# Nanobody substitutions against an Acidobacteriota DUF4878 protein

The target was a DUF4878 domain-containing protein from an Acidobacteriota bacterium.

Target sequence (possibly a single domain): MLVMLALLAPAGDAAGPDLQSSTATESADQTAIRKVIGDYAKAIENKDLDLFKAVKPSLSADEERRARTAFASIQSQVVKITFLSIDVKEHQAVVKVTRRDTINGSIPGAFPQTFNMSKGRTGWVIDEIGR

Starting nanobody, numbered sequentially along its chain: QVQLVESGGGLVQAGGSLTLSCVASGRISSRSIMGWFRQAPGKEREFVAAIVYIDDSTNYADSVKGRFTISRDDAKNTVYLQMNSLKPEETAVYYCAAFNYRFDYDWSDEDDYWGQGTQVTVSS

This is the structural model for those sequences.
């Protein structure tokens, strides 16, 4: 009978307070994820490729070249992120947003984005950006 | 699919003018940006000018502001670059491109379209 072990067992399981930790970690993780995606938007607004690489370290050479092309071609860009869902599972997350940009004062329209994210030693980062 | 074809390059004396044209074969989205880029021998490709299709707003590299003008003619599906007061250092292959401000968005097989380039040579 394992019920007594699960009930009060601080020692009954090497996992310890894993259920409590998971619940608490989910709330803190959501706050950190929102900050990373905010920094992604800020990197675009400020044409800050160093900040972009910090939030998405996996940025490829082709992606960097495309970023430089867009940054050079646009005078001003404002990025508004509206969160639809943040789904955290251990050290990975899937974040769905609606993004709306203002390009040189005009609004081309909103579009969806999905961020696939992971948590490393230094915090959450964006691994992939898709539809 | 979109093909971009540049024309209008050639040899011109310093201080002269040229008009480049870029004809698109196919539909260009209203969310697109079209631009001109140039590459001089031994140098990296650099931005020259862009026009945002949704409102015709424009942007220019600092080195060409006041001398170059980008424009478009929807009826001809064509983007133009008027280049005035040309300088020898502007000798380069000029490329037309169509791309999206959403550089990190997955467009499948249609991220960017580039033309073949047209040579501009500015003699001293």
């Amino acid at each position: 009978m394992l019920v007594m072990l699960a009930l009060l067992a601080p020692a009954g399981d090497a996992a310890g307070p894993d259920l409590q930790s998971s619940t608490a970690t989910e709330s803190a993780d959501q706050t950190a994820i929102r900050k990373v995606i905010g920094d992604y938007a800020k990197a675009i607004e400020n044409k800050d490729l160093d900040l972009f690489k910090a939030v998405k370290p996996s940025l490829s050479a082709d992606e960097e070249r495309r970023a430089r092309t867009a940054f050079a071609s646009i005078q001003s860009q404002v990025v508004k992120i509206t969160f639809l869902s943040i789904d955290v599972k251990e050290h990975q997350a899937v974040v769905k947003v609606t993004r709306r940009d203002t390009i040189n004062g005009s609004i081309p329209g909103a579009f969806p984005q999905t961020f696939n994210m992971s948590k490393g030693r230094t915090g959450w980062v964006i691994d992939e950006i898709g539809r | 699919q979109v093909q971009l074809v540049e024309s209008g390059g050639g040899l011109v004396q310093a201080g002269g003018s040229l008009t480049l044209s870029c004809v698109a074969s196919g539909r260009i989205s209203s969310r697109s940006i079209m631009g001109w880029f140039r590459q001089a021998p031994g140098k990296e490709r650099e931005f020259v000018a862009a026009i945002v299709y949704i409102d015709d707003s424009t942007n220019y590299a600092d080195s060409v502001k006041g001398r170059f003008t980008i424009s478009r003619d929807d009826a001809k599906n064509t983007v133009y670059l008027q280049m005035n007061s040309l300088k020898p250092e502007e000798t380069a292959v000029y490329y037309c491109a169509a791309f999206n401000y959403r550089f990190d968005y997955d467009w499948s097989d249609e991220d960017d379209y580039w033309g073949q380039g047209t040579q501009v040579t500015v003699s001293s």

All structures and effects described here came from prediction and may not reflect real binding.

## The CDR loops around target S73, I103 and F111

Against the target, I33K+Y101I made for a worse predicted binder. In CDR1, I33 had rested on target I74, whereas lysine hydrogen-bonded to target S73. In CDR3, Y101 had spanned target D101, I103, P108 and F111, but isoleucine reached only I103. The pose shifted and CDR2 lost contacts. Reduced nonpolar coverage was a plausible cause, though the substitutions were not separated. The starting design remained the running best.

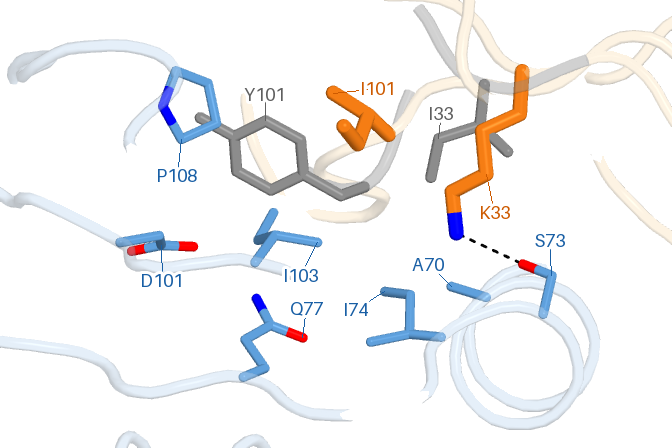
I33K+Y101I near target S73, I74 and I103, with old side chains gray, new ones orange and target residues blue. The close-ups each come from a single predicted structure, whose polar contacts are dashed; the discussion ignores those that don't recur across predictions.

Carrying S57I+N59Y, the binder was predicted to bind much worse than the running best. In CDR2, S57 had hydrogen-bonded to target N104, and N59 to the backbone of target A72. The mutant could not be placed reliably, so any clash or lost bond from these bulkier side chains remained conjecture.

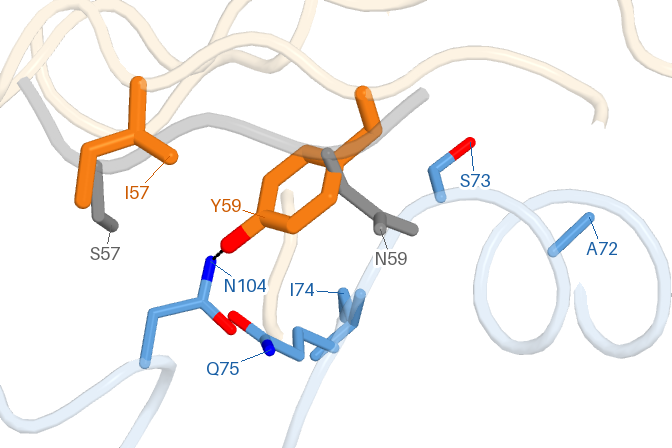
S57I+N59Y with target A72, S73, Q75 and N104.

For predicted binding, R31T+R102A was beneficial, and the pair was carried forward. R31 in CDR1 had only grazed target P108 and A110, and threonine made no stable contact. In CDR3, alanine preserved the contact R102 had made with target F111. Shedding positive charge may have suited a site that included target R99 and R131, but the contacts did not explain the gain.

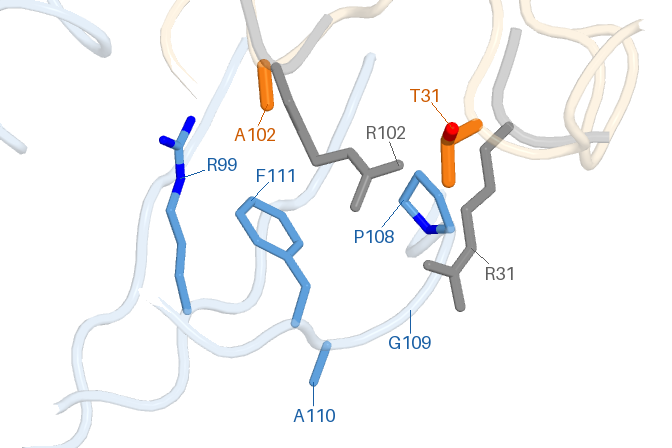
R31T+R102A near target R99, P108 and F111.

Against the target, F99M+F103Y made for a much worse predicted binder. Both sat in CDR3, where methionine kept F99's contact with target T69 but lost S73. F103 had nestled among target I44, F52, A67, A70 and F71, while tyrosine lay against target R131 in a shifted pose. That greasy pocket may have had no place for a hydroxyl, although F99M could also have contributed.

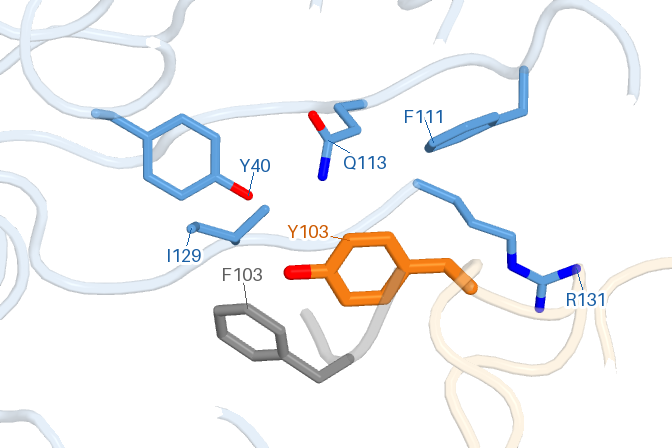
F103Y with target Y40, F111 and R131, the old binder overlaid on the new pose.

## CDR2 beside target Q75

Carrying T58G, the binder was expected to bind worse than the running best. T58 had merely brushed target Q75, and glycine made no lasting contact. Some bonds even appeared elsewhere, so the contacts offered little explanation. Glycine may have loosened the CDR2 strand.

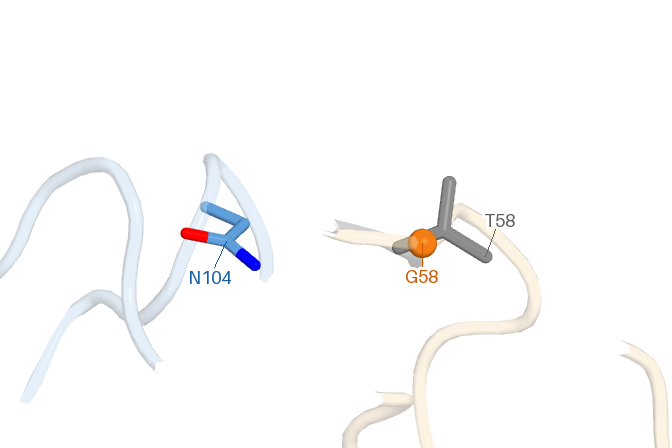
T58G near target N104.

For modelled binding, T58G+N59R was harmful. Glycine again gave up the faint Q75 contact. Arginine retained N59's contacts with target S73 and Q75, added I74 and bonded to the A72 backbone, but brought its charge close to target K47. Binder D55 also lost its hydrogen bond to target S106. Since T58G was unfavorable alone, arginine's own effect was unclear.

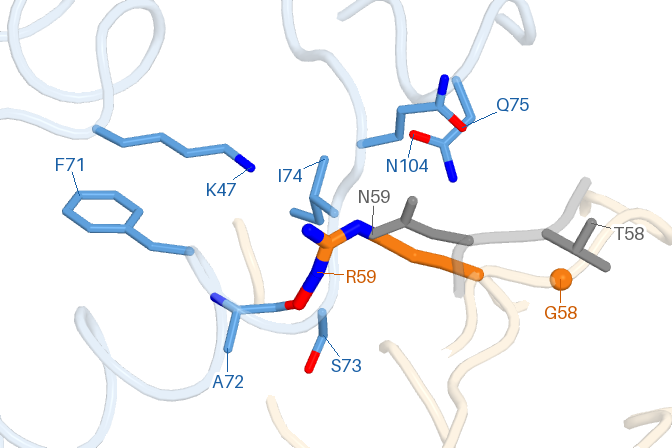
T58G+N59R with target K47, A72, S73 and Q75.

Against the target, N59Y alone made for a much worse predicted binder. Asparagine had sat against target S73 and Q75, whereas tyrosine met target I103 and N104. The pose shifted, and binder F47, A50 and V52 lost contacts. The ring was probably a poor fit for the original site, which could also account for the earlier S57I+N59Y result.

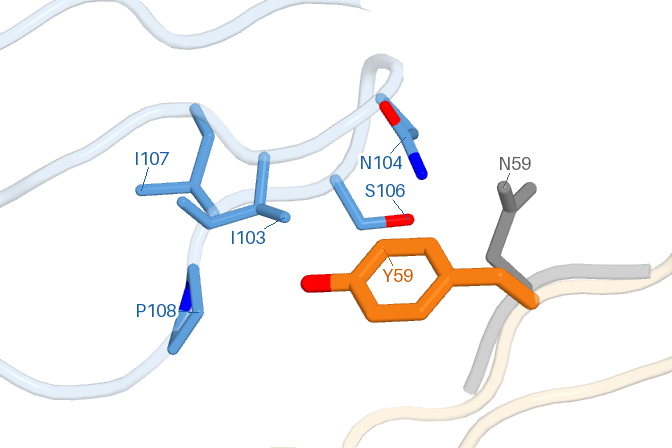
N59Y with target I103, N104 and P108, the old binder overlaid on the new pose.

## CDR3 along the target helix

Carrying F99W, the binder was predicted to bind about like the running best, and the substitution was not kept. Tryptophan held the phenylalanine's contacts with target T69 and S73, reached A70 and hydrogen-bonded to S73. The pose shifted, however, and binder A50, V52 and D55 lost contacts, perhaps cancelling the gains.

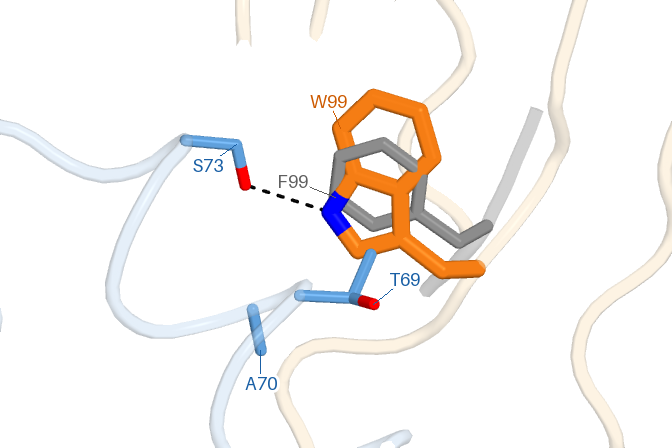
F99W with target T69, A70 and S73.

For predicted binding, D112E was beneficial, and this mutant became the running best. Aspartate had scarcely reached target R66, while glutamate formed a salt bridge with target R65. The charge was unchanged, so the extra methylene probably supplied the reach needed to pair with this basic stretch of helix.

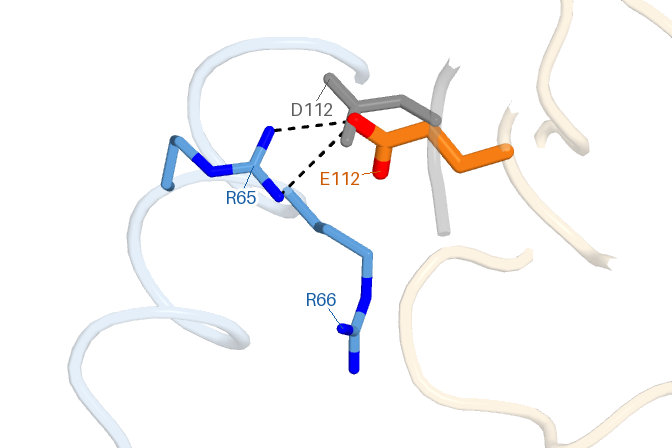
D112E with target R65 and R66.

## CDR2 at target P108

Against the target, I54N+E110Q made for a better predicted binder, and both were carried forward. Asparagine touched target P108 as isoleucine had, and neither residue at CDR3 position 110 made a stable contact. The pose shifted: binder T31 gained target F111 and a hydrogen bond to R131, while binder S57 and N59 lost their bonds to target N104 and A72. The benefit may have come from this reseating, but could not be assigned to either substitution.

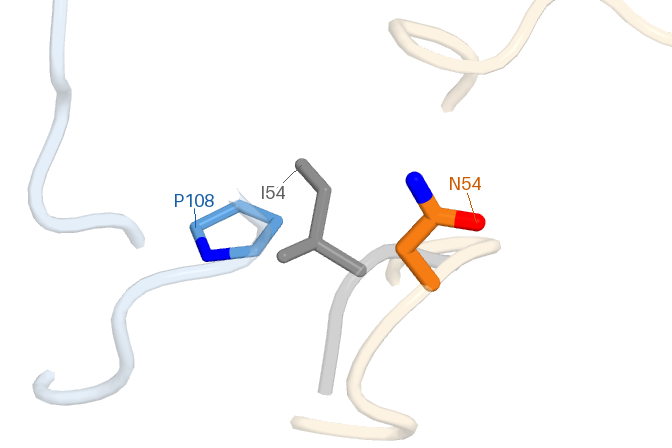
I54N beside target P108, the old binder overlaid on the new pose.

## CDR3 and its neighboring loops

Carrying Y105D, the binder was expected to bind much worse than the running best. Y105, originally near target F111, Q113 and R131, by now lay against target L59, E63, R66 and A67 and hydrogen-bonded to the A67 backbone. Aspartate instead paired with target K56 and bonded to the I129 backbone, with the like charge of E63 nearby. Binder D106 lost its own K56 salt bridge, and binder F103 lost target I74. The mutant thus seemed to sacrifice aromatic packing for a bridge the loop already had.

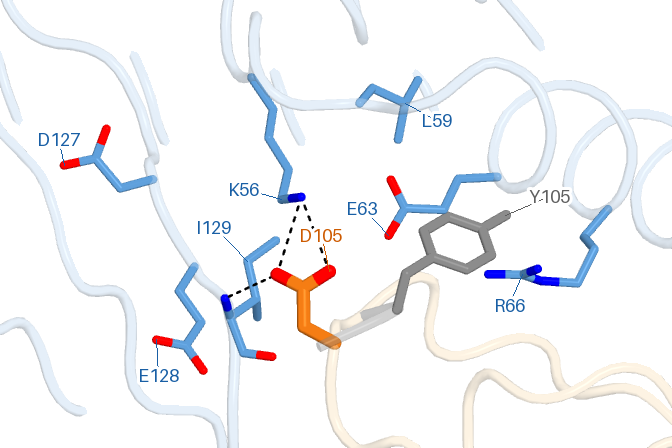
Y105D with target K56, L59, E63 and I129.

For modelled binding, F99W+Y105D was harmful, though less so than Y105D alone. Aspartate again traded the tyrosine's packing for target K56 and I129. Tryptophan kept target T69 and A70 and added a hydrogen bond to S73, which may have offered partial compensation.

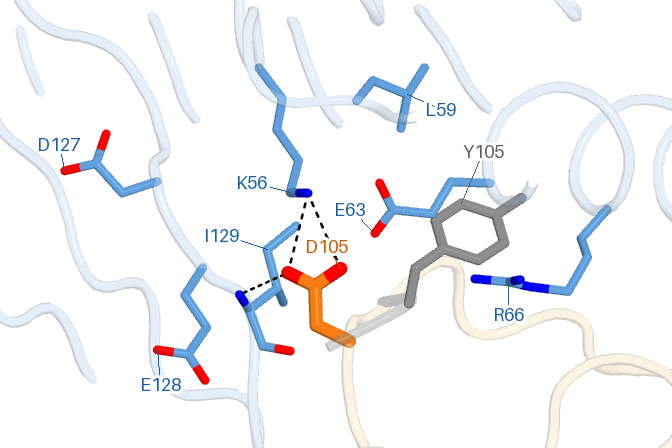
Y105D from the F99W+Y105D mutant, with target K56, E63 and I129.

Against the target, F99W+D111H made for a much worse predicted binder. Tryptophan again bonded to target S73, but lost A70. In CDR3, histidine touched target R66 without the salt bridge D111 had made, and binder T31 lost target F111 and R131. The missing charge pair was one possible cause, but this mutant could not isolate it.

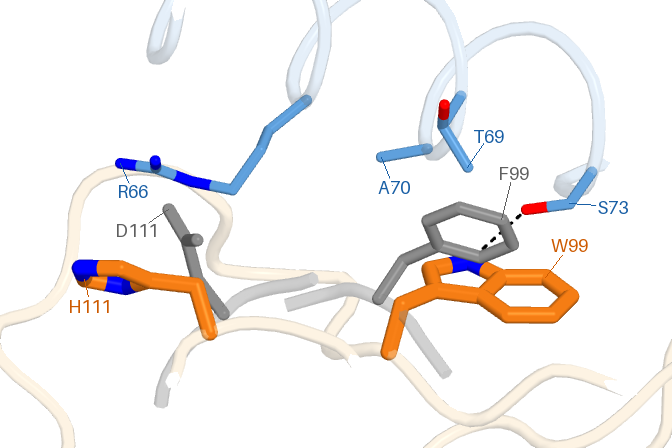
F99W+D111H with target R66, T69, A70 and S73.

Carrying S30N+Y105D, the binder was predicted to bind much worse than the running best. Neither serine nor asparagine at CDR1 position 30 engaged the target consistently. Aspartate left the tyrosine's site and took target K56 from binder D106, as it had alone, so Y105D probably accounted for the loss.

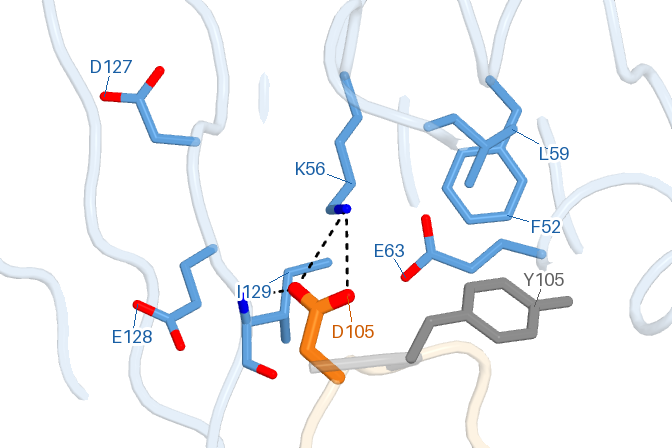
Y105D from the S30N+Y105D mutant, with target K56, L59 and E63.

For predicted binding, T58D+Y101R was very harmful. Threonine and aspartate at CDR2 position 58 both only skimmed target N104. Y101 had made backbone hydrogen bonds to target Q77 and R99 while covering D101, I103, P108 and F111. In a shifted pose, arginine touched target I74, I103 and P108 but lacked those bonds and the F111 contact. Together with the Y101I mutant, this suggested a preference for the ring, although neither substitution was tested alone.

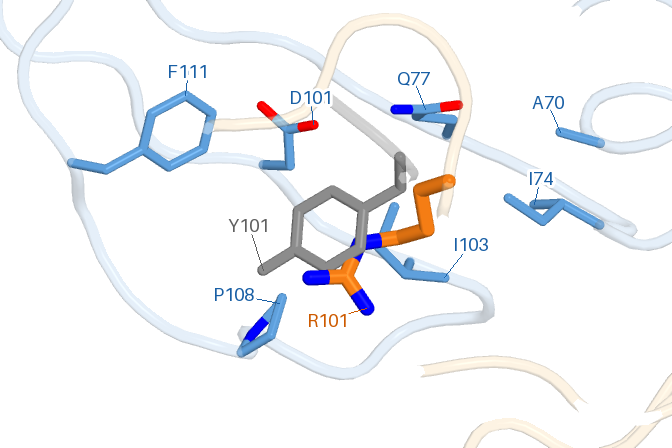
Y101R with target I74, Q77, I103 and F111.

Against the target, Y53W+Y105D made for a much worse predicted binder. Neither aromatic at CDR2 position 53 made a stable contact. Aspartate once more abandoned the tyrosine's packing for target K56, and binder F103 lost target I74, again pointing to Y105D.

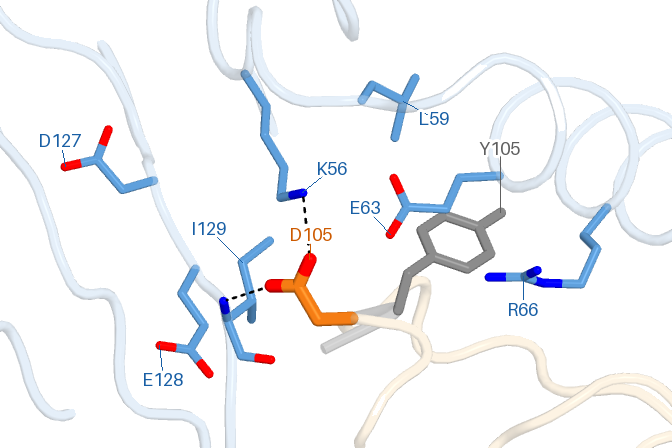
Y105D from the Y53W+Y105D mutant, with target K56, E63 and I129.

Carrying D111H, the binder was expected to bind about like the running best, and the substitution was not kept. The salt bridge to target R66 gave way to a glancing contact. In the shifted pose, binder S57 and T58 gained hydrogen bonds to target N104 and Q75, while binder T31 and I33 lost contacts. The bridge therefore appeared dispensable here. F99W had also been neutral, on an earlier background, so their joint penalty probably arose from the combination.

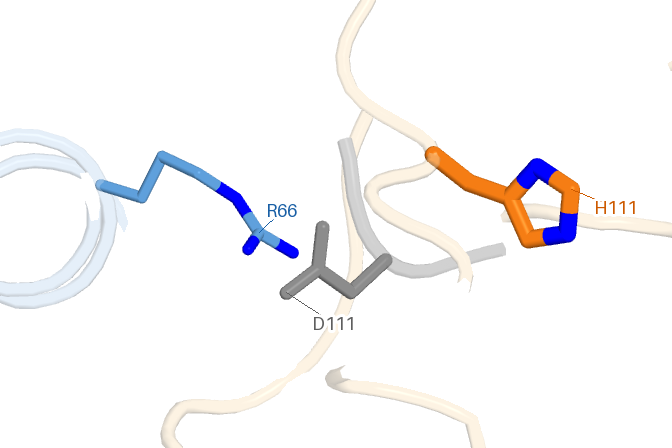
D111H beside target R66.

## The whole interface

The best design carried R31T+I54N+R102A+E110Q+D112E. It was predicted to bind far better than the starting nanobody, with a confidently modelled interface.

Final sequence: QVQLVESGGGLVQAGGSLTLSCVASGRISSTSIMGWFRQAPGKEREFVAAIVYNDDSTNYADSVKGRFTISRDDAKNTVYLQMNSLKPEETAVYYCAAFNYAFDYDWSDQDEYWGQGTQVTVSS

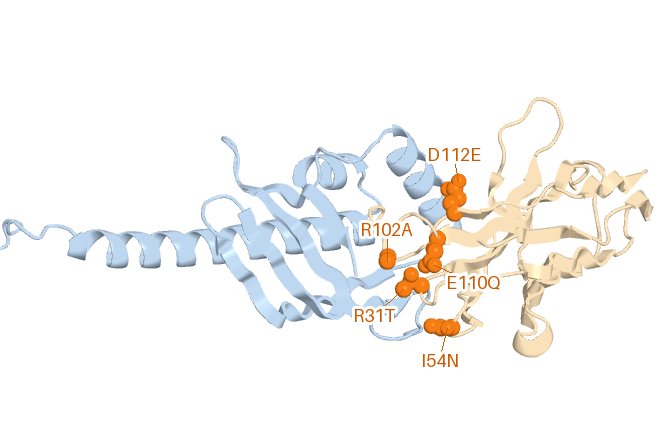
The final complex, with the target pale blue, the binder pale orange and the side chains that differ from the start as orange spheres.

The predictions favored an interface built on CDR3 aromatics. Binder F103 filled the nonpolar pocket around target I44, F52 and F71, Y101 covered target I103, P108 and F111, and Y105 lay against target L59 to A67. Evidence for keeping the ring was most direct at 105, since 101 and 103 were changed only in pairs. Binder position 99, over target T69 and A70, accepted phenylalanine or tryptophan, with framework F37 and F47 along the same helix.

At the edges, the predictions favored glutamate at binder position 112, long enough to reach target R65, and the compact asparagine at 59, beside target Q75. T31 with A102, and N54 with Q110, were favored as pairs. They argued against Y105D, N59Y, T58G, the combination F99W+D111H and, more tentatively, replacing Y101 or F103. A new salt bridge did not make up for lost aromatic packing in these models.